# Mutating a minibinder against a Noviherbaspirillum Hpt domain

The target was an Hpt domain-containing protein from Noviherbaspirillum.

Target sequence: MTPPPVYRCCQPGLLFDAVDRDAVIFLDLAQVFHQETIARFDDIVRASAAGAFADMGYEAHSLKGTVGAVGATGLVQLLRDIETAGLEQRRPCTAEQLAQLQQQLQAARDDMAAFVATLQQPD

Starting binder: SSIKAKAKILLRKFIKALKKFVEKAKSGGSDDDDDDVEKEFEEAAKDLFKFLKENGFEEHSVAHLIAMLKAYMAKGDSKRAGKLLKIFERIIL

The two are predicted to dock like this:
């Protein structure tokens, strides 16, 4: 007997409701979320290391929208800080910021995967 | 703002082109007609994407939504393409 999932970082149900609870559309958007959270993180790391702070801030802005769609408020705040560092302060991410971003993005992906599993479980 | 109004105009053109594309897929038109309708859709999507990118909108998310619409149409799943379009409209505007 498995306890119901506890969502720690995001609220996948918000996105599910936004797509009129269509499981096929949600599953496709969950794959996009998975791909985008990896790709945008990689681009933020790359831009930060290269001193491309405007690009870093732009990628943080984009990822902020993606995680906001699933109600990940902690991630939104972290990405807002990174966006400001890039666009306004012209400074790289700190190692701590990148570690926290990576950890929280993984937690959000885990929340989404757990929700997907609930949609695919037969009774 | 005038940017949001222009986004609505481009979105409506995209929706009109998508509806033609969906209806053509259902009817099984000729290869030449299918190419013209698909090209019209591709150009409308490109114009919308370019405008959103130039004005700081969520370009990556819009590109993924367009790719999903194309994939549903390629599979012949016009019902889900239509549903995604309605949801896309709500998310973008």
């Amino acid at each position: 007997m498995t306890p119901p999932p506890v969502y720690r970082c995001c609220q996948p149900g918000l996105l599910f409701d936004a797509v009129d609870r269509d499981a096929v559309i949600f599953l496709d958007l969950a794959q996009v979320f998975h791909q985008e959270t990896i790709a945008r993180f990689d681009d933020i790391v790359r831009a930060s290391a290269a001193g491309a702070f405007a690009d870093m801030g732009y990628e943080a802005h984009s990822l902020k929208g993606t995680v906001g769609a699933v109600g990940a408020t902690g991630l939104v705040q972290l990405l807002r800080d990174i966006e400001t560092a890039g666009l306004e302060q012209r400074r790289p991410c700190t190692a701590e910021q990148l570690a926290q971003l990576q950890q929280q993005l993984q937690a959000a992906r885990d929340d989404m995967a757990a929700f997907v599993a609930t949609l695919q479980q037969p009774d | 703002s005038s940017i949001k109004a222009k986004a609505k105009i481009l979105l409506r053109k995209f929706i009109k082109a998508l509806k033609k594309f969906v209806e053509k897929a259902k009817s099984g038109g000729s290869d030449d007609d299918d190419d013209d309708v698909e090209k019209e859709f591709e150009e409308a999507a490109k114009d919308l994407f370019k405008f959103l990118k130039e004005n700081g909108f969520e370009e990556h998310s819009v590109a993924h939504l367009i790719a999903m619409l194309k994939a549903y149409m390629a599979k012949g799943d016009s019902k889900r393409a239509g549903k995604l379009l309605k949801i896309f409209e709500r998310i973008i505007l």

Every structure and effect described here came from computational prediction, not from measurement.

## Mutant 1

Binder glutamate 59 to leucine and methionine 68 to tyrosine, both in helix 3, had a strongly negative predicted effect. Glu59 had only grazed target Tyr58, while Met68 had rested against target Asp28 and Leu29. The mutant could not be placed reliably on the target. A bulky ring may have crowded the Met68 site, but neither mutation was tested alone.

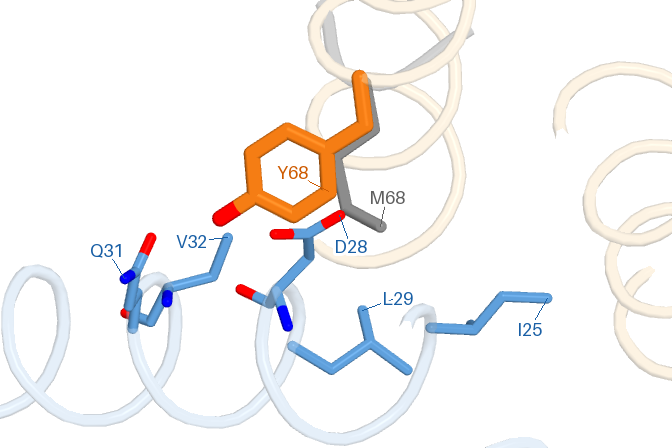
Methionine 68 to tyrosine, overlaid on the earlier pose near target Asp28 and Leu29, with the old side chain gray, the new one orange and target residues blue. The close-ups each come from a single predicted structure, whose polar contacts are dashed; the description keeps to bonds found in a majority of the models.

## Mutant 2

With loop glutamate 58 to serine and isoleucine 91 to tryptophan in helix 4, the binder outperformed the start in silico. Ile91 had made no consistent contact, whereas the tryptophan reached target Leu15, Leu29, Thr66 and Ala69. Ser58 kept only a trace of the glutamate's contact with target Ser62. Covering a largely nonpolar patch was a plausible source of the gain, though the mutations came together. This became the baseline.

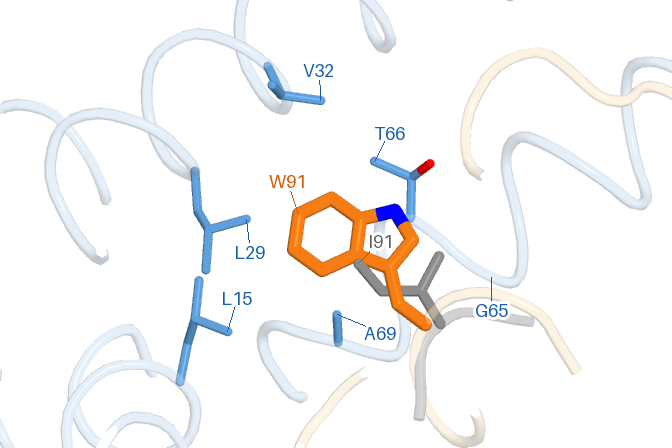
Isoleucine 91 to tryptophan beside target Leu15, Leu29, Thr66 and Ala69, with the old binder overlaid on the new pose.

## Mutant 3

Histidine 60 to arginine in helix 3, paired with arginine 80 to tyrosine in helix 4, underperformed badly in silico. No dependable pose emerged. His60 had leaned on target Arg40, where another positive charge might be repelled. Arg80 had lain along target Val24 and Ile25 and formed a salt bridge with Asp22, which tyrosine cannot reproduce.

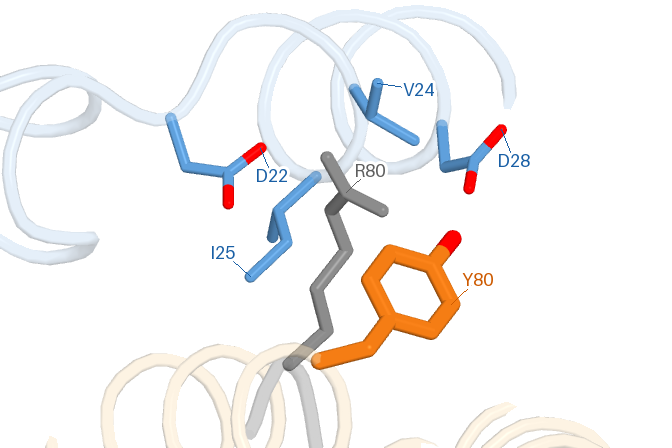
Arginine 80 to tyrosine, overlaid on the earlier pose near target Asp22, Val24 and Ile25.

## Mutant 4

Loop phenylalanine 57 to leucine, histidine 60 to serine and arginine 90 to glutamate in helix 4 had a neutral predicted effect. Leu57 loosened the contact with target His61, while Ser60 traded packing against target Arg40 for a hydrogen bond to Glu36. Position 90 just brushed target Gly65 with either charge. The baseline stayed.

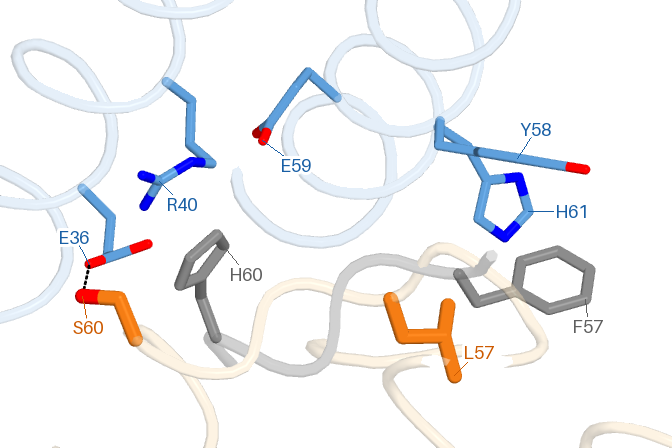
Histidine 60 to serine and phenylalanine 57 to leucine near target Glu36, Arg40 and His61.

## Mutant 5

Phenylalanine 57 to leucine with serine 58 to glycine performed about like the baseline in silico. Leu57 lost touch with target His61, and Gly58 retained only a faint contact with target Ser62. These loop side chains apparently contributed little in this design.

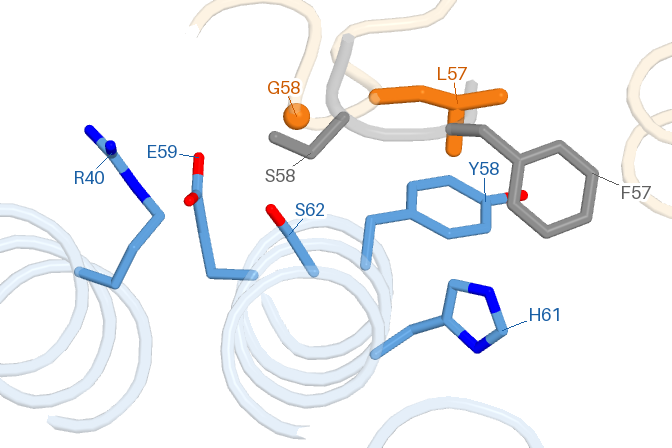
Serine 58 to glycine and phenylalanine 57 to leucine near target Arg40, His61 and Ser62.

## Mutant 6

For histidine 60 to asparagine plus tryptophan 91 to phenylalanine, the predicted effect was strongly negative. Asn60 only skimmed target Arg40, which the histidine had pressed against. Phe91 still met target Leu15, Leu29 and Ala69 but missed Thr66. These modest changes did not readily explain so large a drop.

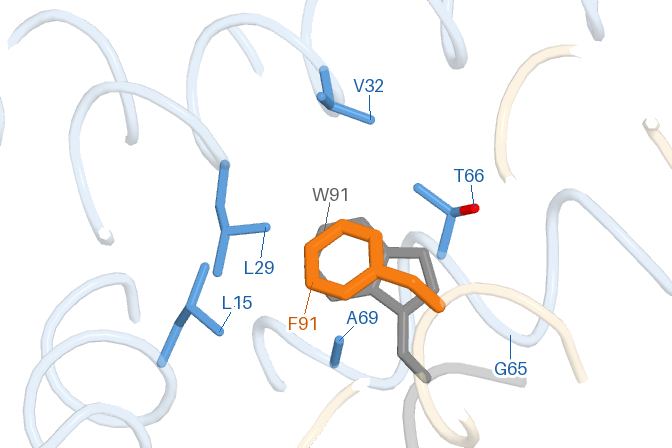
Tryptophan 91 to phenylalanine beside target Leu15, Leu29, Thr66 and Ala69.

## Mutant 7

Arginine 80 to phenylalanine and isoleucine 87 to methionine, both in helix 4, heavily underperformed in silico. The binding pose became uncertain. Ile87 had nestled against target Ala18, Val19 and Leu29. As in mutant 3, an aromatic ring replaced the arginine paired with target Asp22, suggesting that this salt bridge mattered, although a second mutation was present each time.

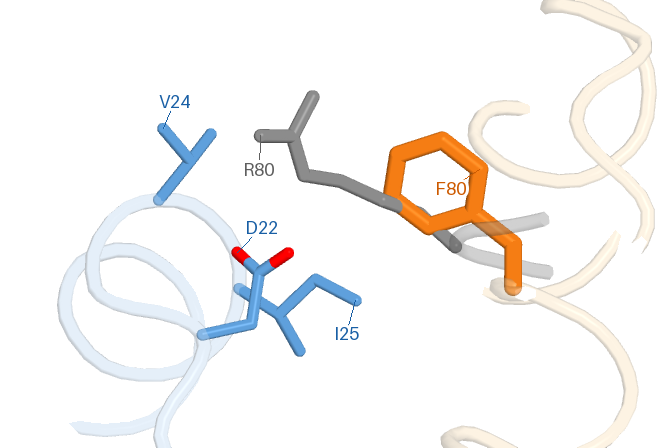
Arginine 80 to phenylalanine near target Asp22, Val24 and Ile25.

## Mutant 8

Loop glycine 56 to glutamate, with tyrosine 72 to valine in helix 3, had a large negative predicted effect. The model found no convincing arrangement. Tyr72 had contacted target Ile25 and hydrogen-bonded to Asp28, and valine has neither its reach nor its hydroxyl. Gly56 had scarcely met target Tyr58, but replacing it could have strained the loop.

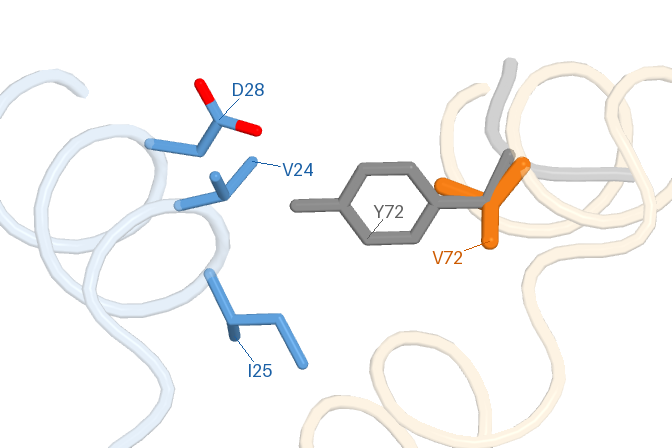
Tyrosine 72 to valine, overlaid on the earlier pose near target Val24, Ile25 and Asp28.

## Mutant 9

Lysine 4 to methionine in helix 1, with serine 61 to lysine and methionine 68 to isoleucine in helix 3, outperformed the baseline in silico. Met4 settled against target Tyr58 and His61, where the lysine had made no lasting contact. Lys61 kept the serine's hydrogen bond to target Thr66, added bonding to the side chain and backbone of Ser62, and lay against Glu36. A long, positive hydrogen-bond donor seemed well suited to that polar, acidic spot. Ile68 kept target Asp28 but left Leu29.

Nearby, binder Phe57 shifted from target His61 to Tyr58, binder Ser58 took over from His60 at target Arg40, and binder His64 lost its hydrogen bond to target Glu36. No single mutation could be credited, and all three entered the baseline.

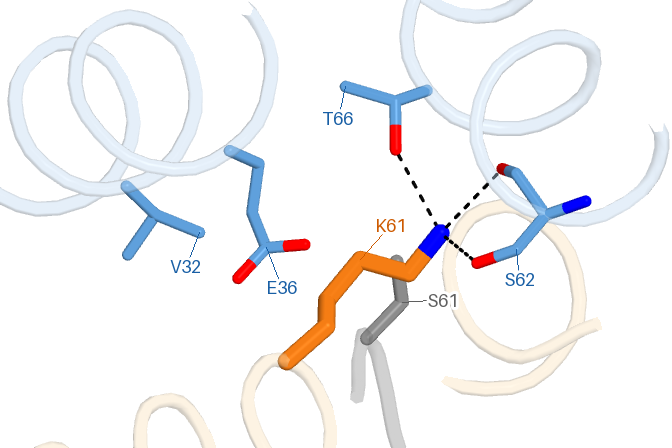
Serine 61 to lysine among target Glu36, Ser62 and Thr66.

## Mutant 10

The predicted effect of phenylalanine 14 to leucine in helix 1 and arginine 90 to glutamate was positive. Position 14 made no regular target contact before or after, and position 90 stayed at the fringe near target Gly65. The contacts did not explain the gain, and Glu90 had also appeared in the neutral mutant 4. Both mutations were carried forward.

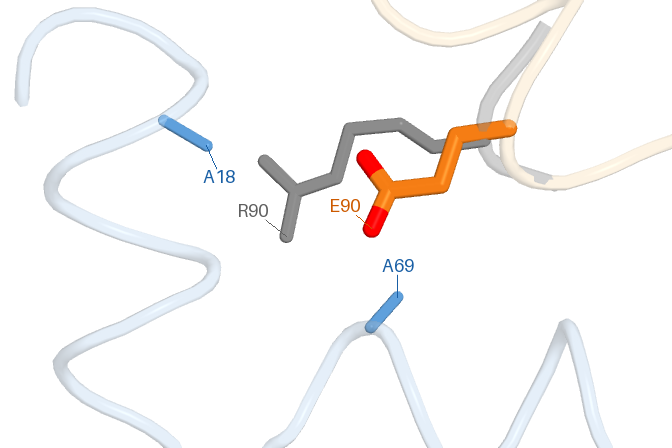
Arginine 90 to glutamate near target Ala18 and Ala69.

## Mutant 11

Leucine 65 to methionine in helix 3 and lysine 83 to leucine in helix 4 underperformed in silico. Met65 made firmer contact with target Leu29. Leu83 still lay against target Asp20 and Ile25 but lost the lysine's salt bridge to Asp22. Putting a nonpolar group beside those aspartates may have cost more than the added packing returned.

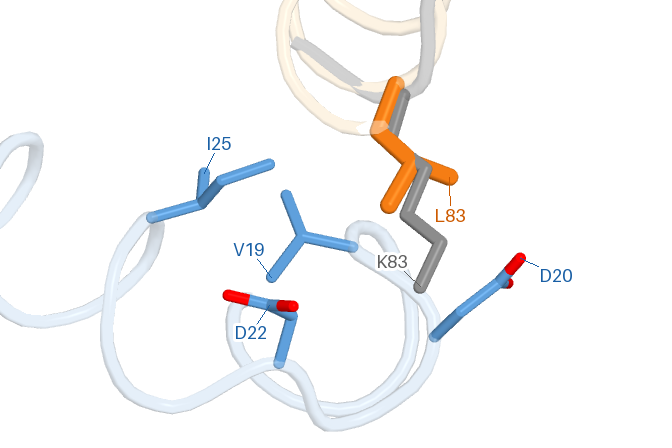
Lysine 83 to leucine near target Asp20, Asp22 and Ile25.

## Mutant 12

Glutamate 59 to alanine with tryptophan 91 to methionine made little predicted difference. Position 59 stayed off the interface. Trp91 had spanned target Leu15, Leu29, Val32, Phe33 and Ala69, whereas methionine kept only Leu29. Meanwhile, binder Leu84 gained target Ile25, and binder Ile87 gained Ala18 and Val19, perhaps compensating. The baseline kept its tryptophan.

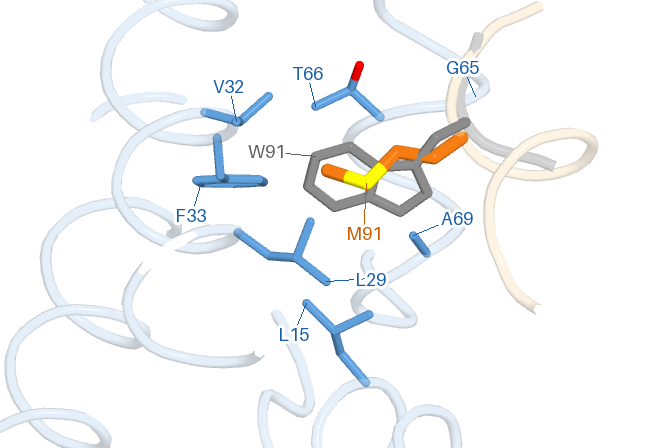
Tryptophan 91 to methionine beside target Leu15, Leu29, Val32, Phe33 and Ala69.

## Mutant 13

Isoleucine 3 to methionine in helix 1, histidine 60 to tyrosine and lysine 61 to glutamine produced a sharply negative predicted effect. Positions 3 and 60 made only glancing contacts before and after. Gln61 held on to target Thr66 but lost the hydrogen bonds to Ser62 and Glu36, and binder Leu93 lost its backbone bond to target His61. The thinner polar network was a likely contributor.

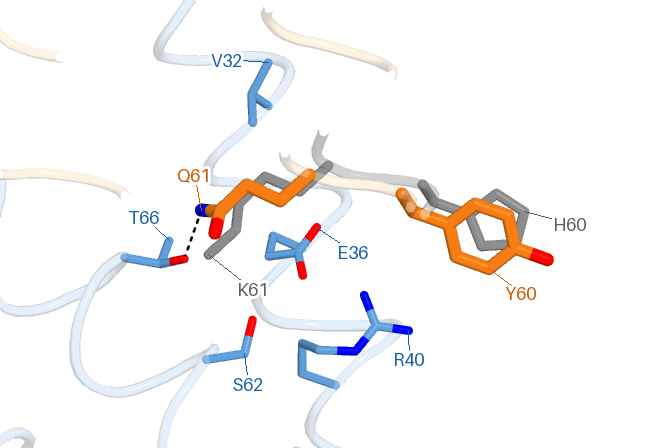
Lysine 61 to glutamine and histidine 60 to tyrosine near target Glu36, Arg40, Ser62 and Thr66.

## Mutant 14

Lysine 61 to arginine, tyrosine 72 to arginine and lysine 83 to arginine left the binder underperforming by a wide margin in silico. No trustworthy complex was predicted. The lysine swaps preserved charge, but arginine's broader tip may not have fitted between target Glu36, Ser62 and Thr66, or beside Asp22. The ring that had covered target Val24 and Ile25 was also gone.

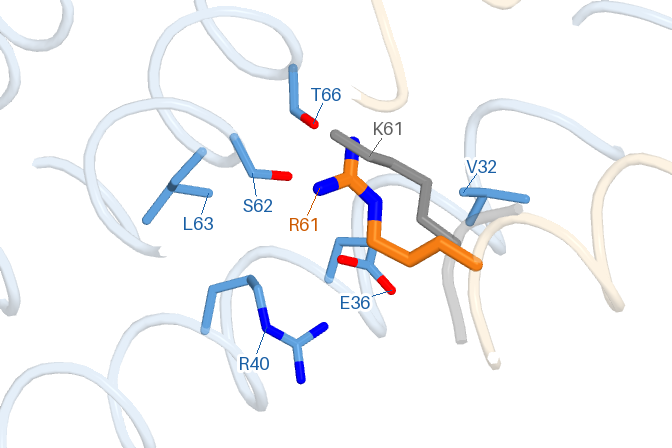
Lysine 61 to arginine, overlaid on the earlier pose near target Glu36, Ser62 and Thr66.

## Mutant 15

Histidine 60 to serine, with lysine 86 to arginine in helix 4, roughly matched the baseline in silico. Ser60 hydrogen-bonded to target Glu36 and Arg40, which the histidine had only grazed. Arg86 preserved the salt bridge to target Asp20, so either positive residue appeared adequate. Neither mutation was kept.

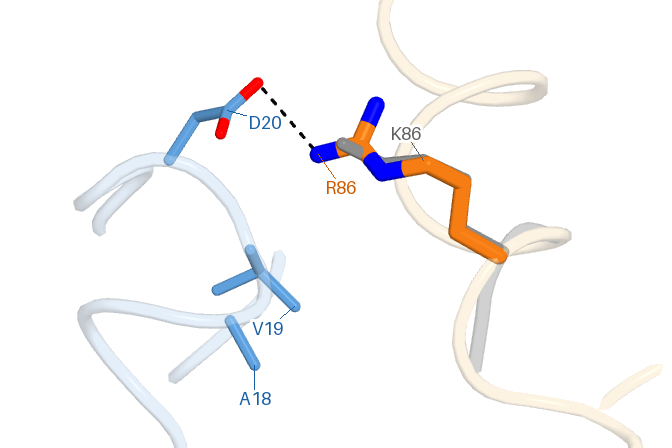
Lysine 86 to arginine near target Ala18, Val19 and Asp20.

## Mutant 16

Phenylalanine 57 to tryptophan and tryptophan 91 to serine had a severely negative predicted effect. Trp57 maintained the contact with target Tyr58, but Ser91 abandoned the nonpolar patch around target Leu29. Binder Lys61 also lost its bonds to target Ser62, and binder Lys86 its salt bridge to target Asp20. A small polar residue probably left the patch uncovered and unsettled the surrounding interface.

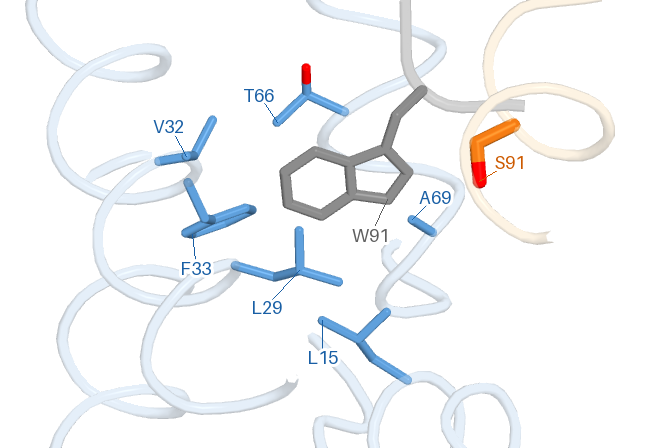
Tryptophan 91 to serine beside target Leu15, Leu29, Val32, Phe33 and Ala69.

## What the predictions favored

Mutant 10 was the best design, far outperforming the start in silico with a confidently modelled interface. It carried Met4, Leu14, Ser58, Lys61, Ile68, Glu90 and Trp91.

Final binder: SSIMAKAKILLRKLIKALKKFVEKAKSGGSDDDDDDVEKEFEEAAKDLFKFLKENGFSEHKVAHLIAILKAYMAKGDSKRAGKLLKIFEEWIL

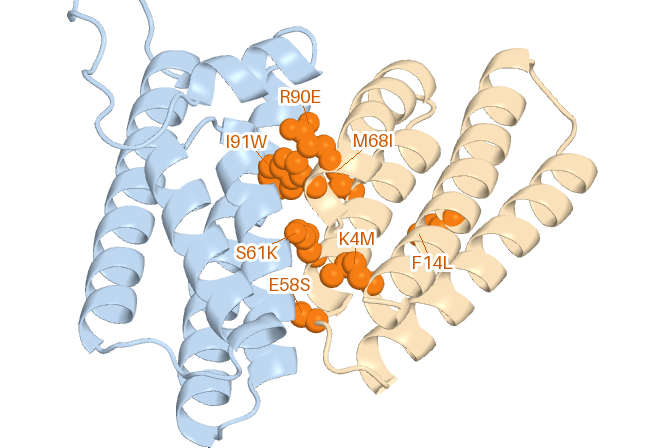
The final complex, with the target pale blue, the binder pale orange and side chains that differ from the start as orange spheres.

Because mutations always came in groups, these preferences remained inferences. The predictions favored a substantial nonpolar side chain at binder position 91, over the target's Leu15, Leu29, Val32, Phe33 and Ala69. Tryptophan covered this patch best and methionine was tolerated, but mutants with phenylalanine or serine fared poorly. Binder Leu84 and Ile87 added packing at target Leu29, while binder Met4 and Phe57 covered target Tyr58.

The target's Asp20 and Asp22 favored positive partners: Arg80, Lys83, and lysine or arginine at 86. Binder Tyr72 supplied a ring for target Val24 and Ile25 and a hydroxyl for Asp28, and binder Lys61 linked target Glu36, Ser62 and Thr66.

The predictions argued against uncharged residues at binder positions 80 and 83, replacing Tyr72, exchanging Lys61 for glutamine or arginine, and putting a small polar residue at 91.